Interviewer: What surface of the target does this binder cover?

Designer: The target is an OsmC family peroxiredoxin from Bacteroidota, possibly just one domain of it. The binder, an antibody Fv, lies across two helices and their neighbouring loops, where methionines and leucines sit among glutamates and lysines. Every structure and binding outcome here comes from a prediction model, not from measurement.

Interviewer: The target sequence is MNSHAGCFSMFLSALISEMGMKPDTISTTASVHLTRDEKGPVISKINLNCEVRCKGLSDEMFKELSVEAKEKCPVSRLVSSADIKLNARLISS

The starting design is VH: EVQLVQSGGDLVQPGGSLRLSCAVSGFTVEDSQMTWVRQAPGRGLEWVSLIFGKRLRLYADSVKGRFTISRDNSKNTLYLQMNSLRVEDTAVYYCARLSGAEFGGEPRSYWGQGTLVTVSS VL: DIQMTQSPSALSASVGDRVTITCQASQDIYRYLNWYQQKPGKAPKLLIYDASKLATGVPSRFSGGGSGTDFTFTISSLQPEDIATYYCHQYLFDSSTFGQGTKVELK

Predicted structure:
Amino acid sequence: MNSHAGCFSMFLSALISEMGMKPDTISTTASVHLTRDEKGPVISKINLNCEVRCKGLSDEMFKELSVEAKEKCPVSRLVSSADIKLNARLISS
Amino acid sequence: EVQLVQSGGDLVQPGGSLRLSCAVSGFTVEDSQMTWVRQAPGRGLEWVSLIFGKRLRLYADSVKGRFTISRDNSKNTLYLQMNSLRVEDTAVYYCARLSGAEFGGEPRSYWGQGTLVTVSS
Amino acid sequence: DIQMTQSPSALSASVGDRVTITCQASQDIYRYLNWYQQKPGKAPKLLIYDASKLATGVPSRFSGGGSGTDFTFTISSLQPEDIATYYCHQYLFDSSTFGQGTKVELK
């Protein structure tokens, strides 16, 4: 799951940079939840927890960009059968 | 290798409508913040609108409710639909990709050639 | 909206003169400011980004400085090809604003 968190962070960084801003830090972790079906363990839920420090970025724009980063990240498509929850926070500027 | 080719400028009467186009090659419009900037004759630059991502569309107060920015990702083309045109909308309109900074590098500043919109009775 | 006040609105100078243009933002824009050059009939050209960094291919006689609300743009030794209008541009996300421009002419 490091690749999912890394993928998300890279896309979010790229989106913020396209808006002309420079994030100071982006920290993302992924928590994986397993359930079982008739074939064995299944990844049922992934929680992405993200904190960003970026001068000048508004909460409103950060929310929009973080949702887009979740949607655009290829690892999200790879695990799309799982319920992916994003908990993103912008640390005070 | 990057080109922004504009079209659609015209002379129109007040209250009329016009659609400006900006065909882009050399980068993907869908992945970029795209901007319209205008310049009235003998005047300075004025930001008009931007589009980014699925949902971000912003407008200058002077054009809100009358202008609509859009894009066609399959044609890699940016549009500005201008309705209820006024004499004060007379300007050269530029499409552009303006970034303050690239990821780890120099920002991109790409501009179209400009297209004249004249609004007069 | 963030107001950008550019000074002066016009100036005349001789070849070799030092030219200084200022921009003042109505609120803190950190270093999110670019400087553009526009010659008649042409689209603007980026000269300075991130307030002080020289764009690729731009002569070293051009420089920028400042942060927060007060920014400067300098041509250390004016050349004939520098006759143009210069604009500051802030891009702090909630608004994108150009200064009103400074027309630089030969005396």

How do we tell the residues apart?

Designer: H: marks the heavy chain and L: the light chain, while target residues have no prefix. Numbering is sequential along each chain, not by an antibody scheme. Each variant is built on the working design, the best so far, and compared with it.

Interviewer: Is this binder improved by H:R97->P, H:G100->A and L:L92->I together?

Designer: It appears not; predicted binding worsens sharply, with no reliable pose. In the starting design, H:R97 forms a salt bridge with E18, H:G100 grazes G20, and L:L92 rests on G56. Proline cannot make that bridge and may distort the base of CDR-H3, but the three effects cannot be separated.

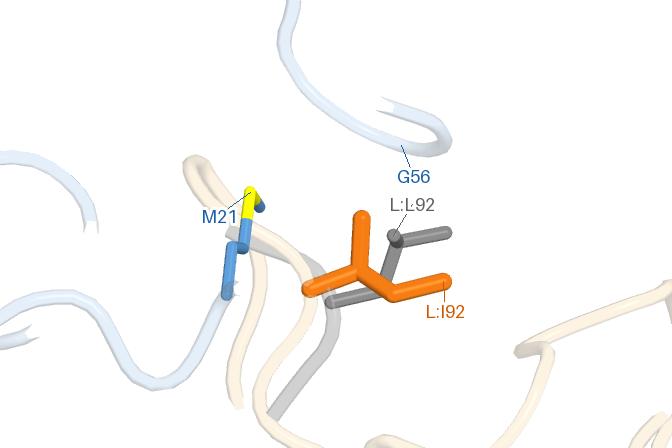
L:L92->I near target M21 and G56, with the old side chain gray, the new one orange and target residues blue. Dashes in these pictures mark polar contacts in a single prediction; the text counts only contacts that most of the models share.

Interviewer: Would a variant with H:S32->N, L:Y32->F and L:F93->L outcompete the working design?

Designer: No, it is predicted to lose badly, and its placement is uncertain. H:S32 only brushes E18, but L:Y32 lies against M21 and K55 and hydrogen bonds to the K55 backbone, while L:F93 covers M19, M21 and M61. Losing either the hydroxyl or that aromatic cover could contribute.

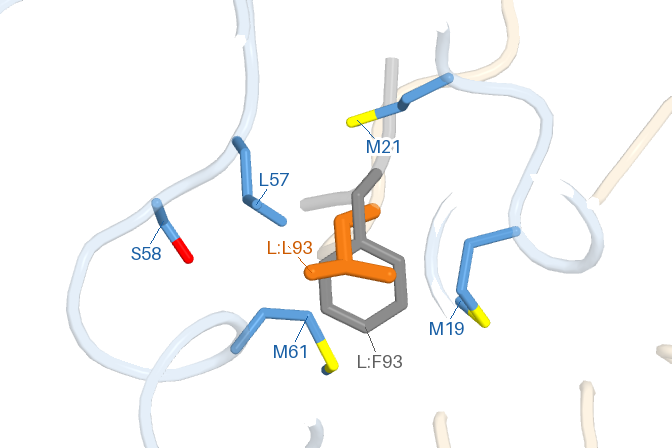
L:F93->L overlaid on the earlier pose, near target M19, M21 and M61.

Interviewer: Is the variant with H:R55->K and L:Y32->W an improvement?

Designer: No, the model makes it a large step backward and cannot place it confidently. H:R55 bridges to E64 and E71, and lysine keeps the charge but offers fewer hydrogen bonds. Tryptophan is bulkier than L:Y32 and lacks its hydroxyl. Either change might be responsible.

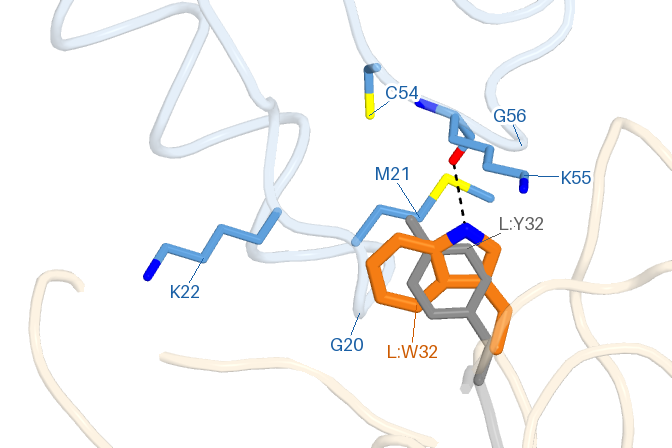
L:Y32->W near target M21, K22 and K55.

Interviewer: Does H:F52->Q improve the binder?

Designer: It appears not; computed binding is far worse, without a dependable pose. The H:F52 ring in CDR-H2 nestles against L15, E18, M19 and L65. That patch is mostly hydrophobic, and a polar, flexible glutamine presumably covers it poorly.

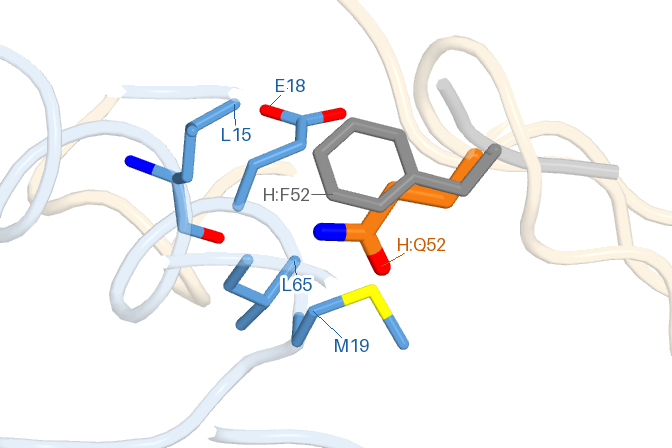
H:F52->Q overlaid on the earlier pose, near target L15, E18, M19 and L65.

Interviewer: Would L:Y32->F alone outcompete the working design?

Designer: No, it is expected to lose by a wide margin, with no convincing pose. Phenylalanine keeps the ring that meets M21 and K55 and removes only the hydroxyl. This suggests the hydrogen bond to the K55 backbone helps anchor CDR-L1.

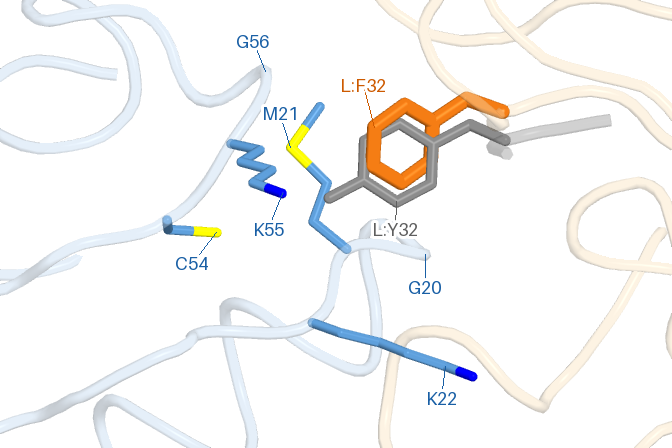
L:Y32->F overlaid on the earlier pose, near target M21 and K55.

Interviewer: Is the H:F52->R variant an improvement?

Designer: No, it is a predicted step backward, and the pose is unreliable. Arginine could in principle pair with E18, but it also brings a charge against L15, M19 and L65. Together with the glutamine result, this points to a need for a nonpolar side chain.

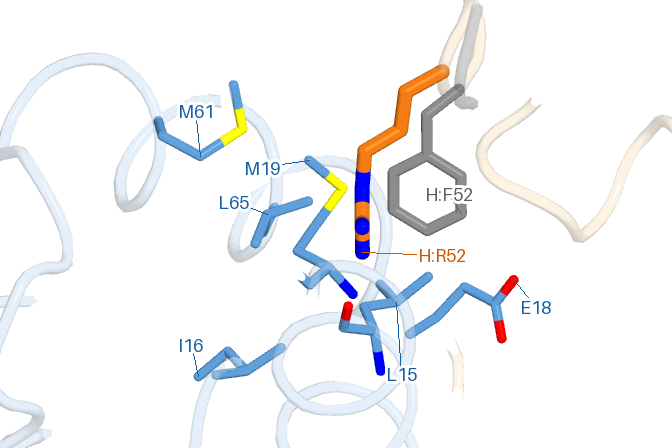
H:F52->R overlaid on the earlier pose, near target L15, E18, M19 and L65.

Interviewer: Is the binder improved by H:K54->D?

Designer: It appears so; predicted binding is better. The lysine forms a salt bridge with E71, whereas aspartate pairs with K72 and packs against E68, keeping the backbone hydrogen bond to E68. Nearby H:L56 gains contact with E64 and L65. The closer fit seems to outweigh placing an acid near E68 and E71, and this becomes the working design.

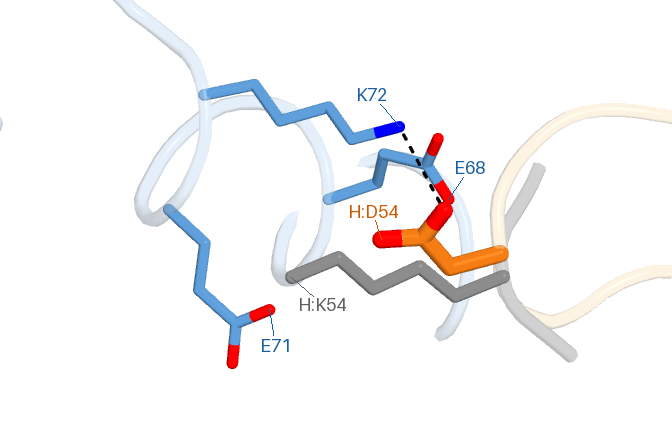
H:K54->D near target E68, E71 and K72.

Interviewer: Would H:Q33->A with H:E106->G outcompete it?

Designer: Yes, the model expects it would, and both replacements carry forward. Alanine keeps the packing and backbone hydrogen bond that H:Q33 makes with E18, but gives up M19. H:L50 now reaches M19, while H:L56 leaves it and H:S99 loses E18. Position H:106 makes no lasting contact either way. Removing an acid might suit this glutamate-rich surface, but the contacts do not clearly explain the gain.

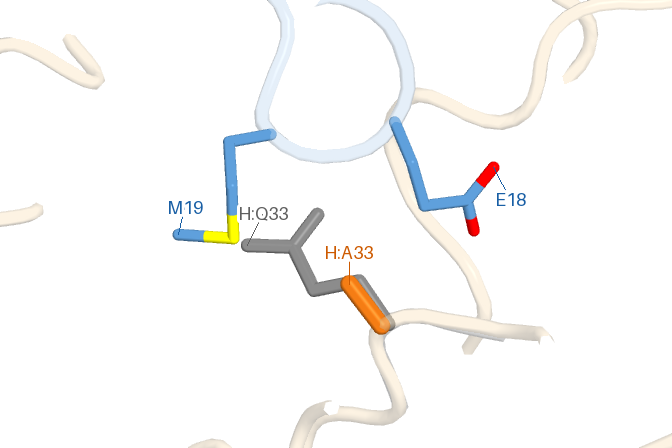
H:Q33->A near target E18 and M19.

Interviewer: Is H:R55->G with L:Y32->F an improvement?

Designer: No, it is a large step backward in the prediction, with no trustworthy pose. Glycine removes the side chain with which H:R55 now leans on E64 and V67. However, L:Y32->F is very damaging alone in the starting design, so this says little about the glycine.

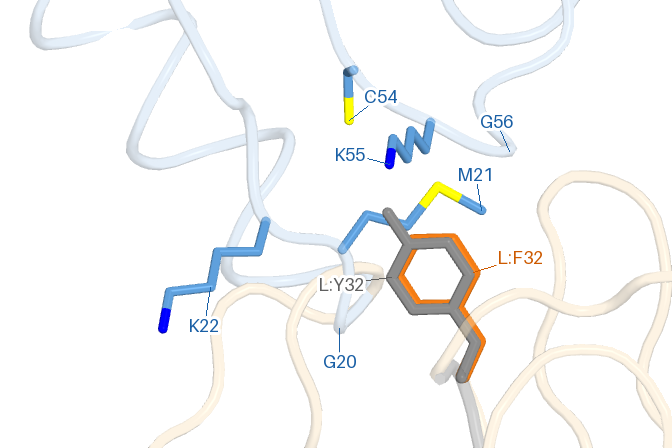
L:Y32->F overlaid on the earlier pose, near target G20, M21 and K55.

Interviewer: Does L:F93->P improve the binder?

Designer: It appears so; modelled binding improves, and the proline stays. By now the phenylalanine lies along G56, L57 and S58, whereas proline tucks against M21 and M61. H:L56 also gains M61, and L:D50 gains packing and a salt bridge with K22. A compact, rigid ring may let CDR-L3 settle better onto the methionines.

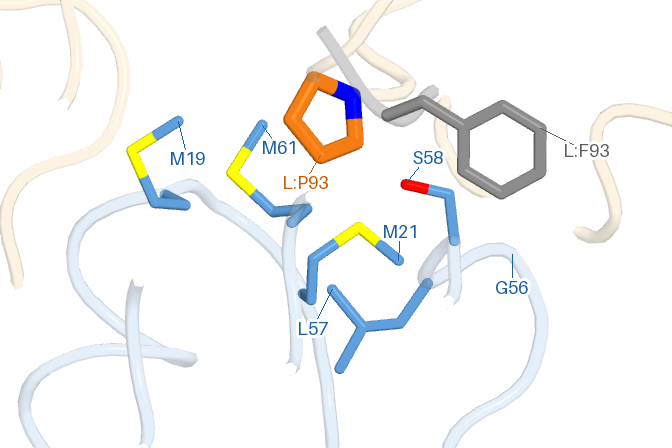
L:F93->P near target M21, G56, L57, S58 and M61.

Interviewer: Would H:L50->Y with H:R55->S outcompete the working design?

Designer: No, it would plausibly lose, according to the model. Tyrosine meets M19 as leucine does. Serine hydrogen bonds to E64, but gives up the arginine's packing on E64 and V67 and its salt bridge with E71. H:A33 also loses its packing against E18. The shorter reach of serine is a reasonable suspect, though the tyrosine may share the blame.

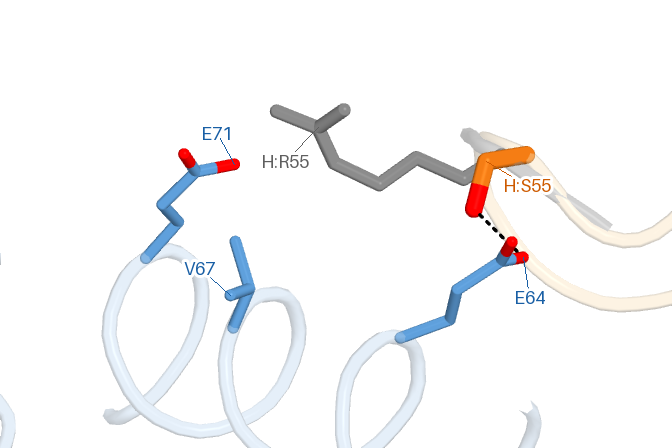
H:R55->S near target E64, V67 and E71.

Interviewer: Is the variant with H:L58->R, H:G100->K and L:L92->I an improvement?

Designer: Yes, a predicted improvement, and all three join the working design. Where H:L58 merely grazes M61, arginine forms a salt bridge with E64. H:K100 brushes G20 instead of E18, and L:I92 touches G56 more lightly than leucine. H:S99 regains its hydrogen bond and packing with E18, although L:D94 comes near the like-charged E60 and L:D50 stops packing against K22. The new bridge is an attractive explanation, but no variant isolates it.

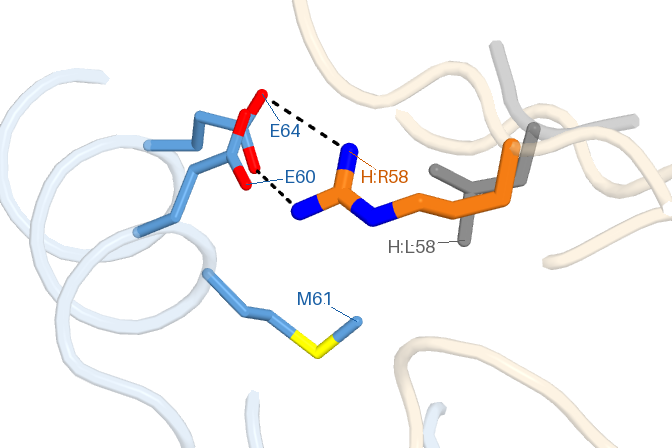
H:L58->R near target E60, M61 and E64.

Interviewer: Is the binder improved by H:L56->S?

Designer: It appears not; predicted binding falls steeply, and no clear pose emerges. H:L56 lies against M61, E64 and L65 on the helix. Serine is probably too small and polar to cover that largely greasy surface.

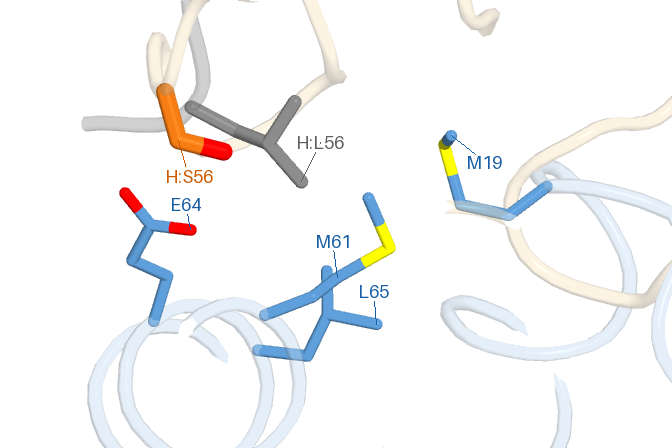
H:L56->S overlaid on the earlier pose, near target M61, E64 and L65.

Interviewer: Would H:L56->P outcompete the working design?

Designer: No, it is expected to lose. Proline keeps E64 but misses M61 and L65. H:R55 shifts to bridge E64 and touch L65, giving up V67 and its bridge to E68, and H:D54 stops packing against E68. Being nonpolar seems insufficient here without leucine's reach or backbone freedom.

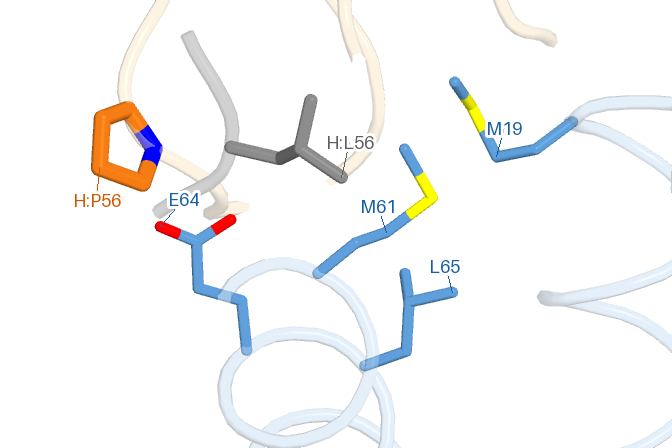
H:L56->P near target M61, E64 and L65.

Interviewer: Is H:G53->A with L:D94->L an improvement?

Designer: No, it is computed to be a major step backward, with its position in doubt. H:G53 sits just beside E68, where a methyl group might crowd or strain the loop. Leucine removes the charge of L:D94 near E60, but also its hydrogen bond to S58. Either replacement could account for the loss.

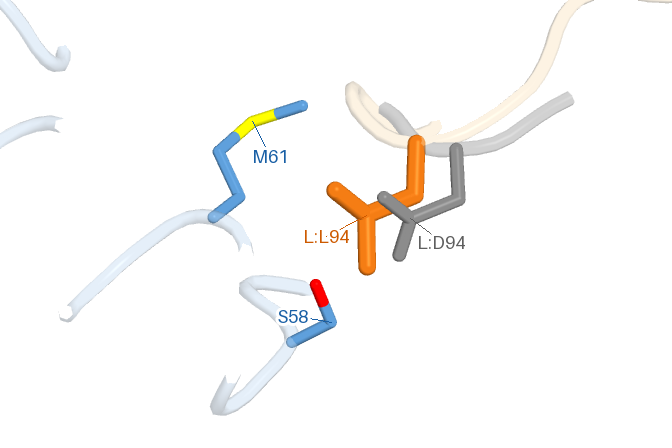
L:D94->L overlaid on the earlier pose, near target S58 and M61.

Interviewer: Do H:D54->E and L:K53->H improve the binder?

Designer: It appears not; predicted binding is about the same. Glutamate keeps the backbone hydrogen bond to E68 and the salt bridge with K72, adds packing against K72, and avoids E71. Histidine removes the positive charge that L:K53 holds near K22, without making a steady contact. These apparent benefits bring no net gain, so the working design stands.

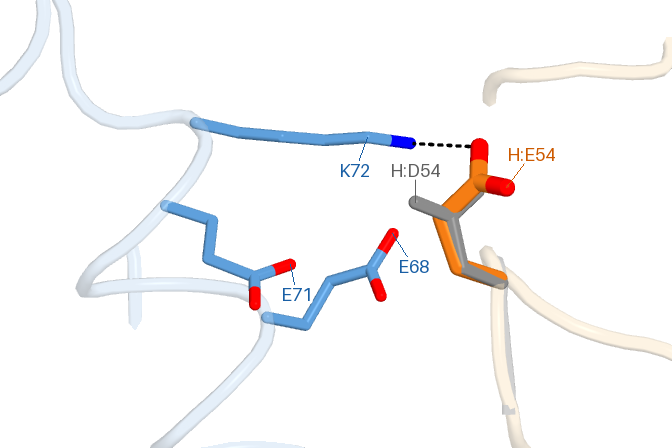
H:D54->E near target E68, E71 and K72.

Interviewer: Would H:K100->R outcompete the working design?

Designer: Plausibly not; they look evenly matched in the model, and lysine stays. Arginine packs against G20, which lysine only brushes, but it finds no acidic partner. That extra contact seems to matter little.

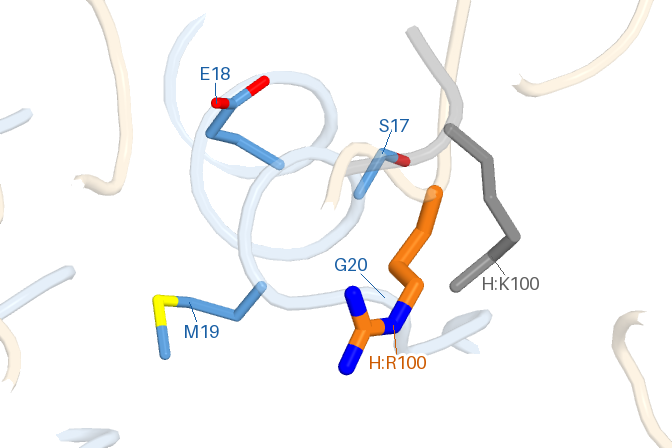
H:K100->R near target E18, M19 and G20.

Interviewer: Which design comes out best overall?

Designer: The one carrying H:Q33->A, H:K54->D, H:L58->R, H:G100->K, H:E106->G, L:L92->I and L:F93->P. It is predicted to bind far better than the starting design, with a confidently modelled interface.

Its sequence is VH: EVQLVQSGGDLVQPGGSLRLSCAVSGFTVEDSAMTWVRQAPGRGLEWVSLIFGDRLRRYADSVKGRFTISRDNSKNTLYLQMNSLRVEDTAVYYCARLSKAEFGGGPRSYWGQGTLVTVSS VL: DIQMTQSPSALSASVGDRVTITCQASQDIYRYLNWYQQKPGKAPKLLIYDASKLATGVPSRFSGGGSGTDFTFTISSLQPEDIATYYCHQYIPDSSTFGQGTKVELK

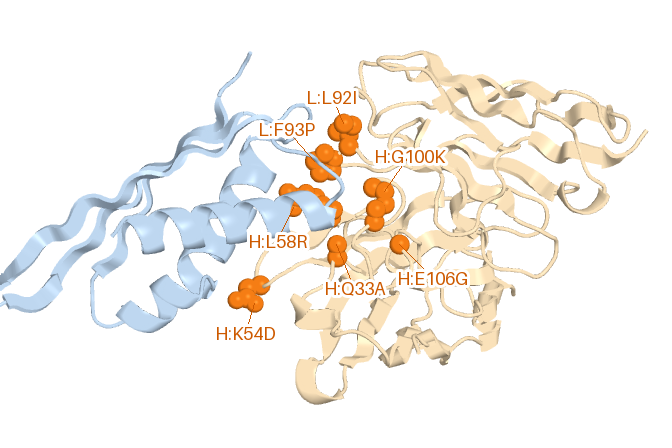
The whole final complex, with the target pale blue, the binder pale orange and side chains that differ from the start as orange spheres.

Interviewer: What does this target want from a binder?

Designer: The predictions favor hydrophobic cover, with phenylalanine at H:52 over L15, M19 and L65, leucine at H:56 against M61 and L65, and compact proline at L:93 against M21 and M61. They favor tyrosine at L:32, whose hydroxyl can reach the K55 backbone, and an acid at H:54 facing K72.

Arginines at H:55, H:58 and H:97 meet the target's glutamates in the best model, while H:A33 and H:S99 hydrogen bond to E18 and L:D94 to S58. None of these is varied alone, so their individual value is less certain. Lysine and arginine look interchangeable at H:100.

The predictions argue against polar or charged side chains at H:52, serine or proline at H:56, and removing the L:Y32 hydroxyl. They also suggest judging a charge by its whole neighbourhood, since an acid can suit this acidic helix when a target lysine is within reach.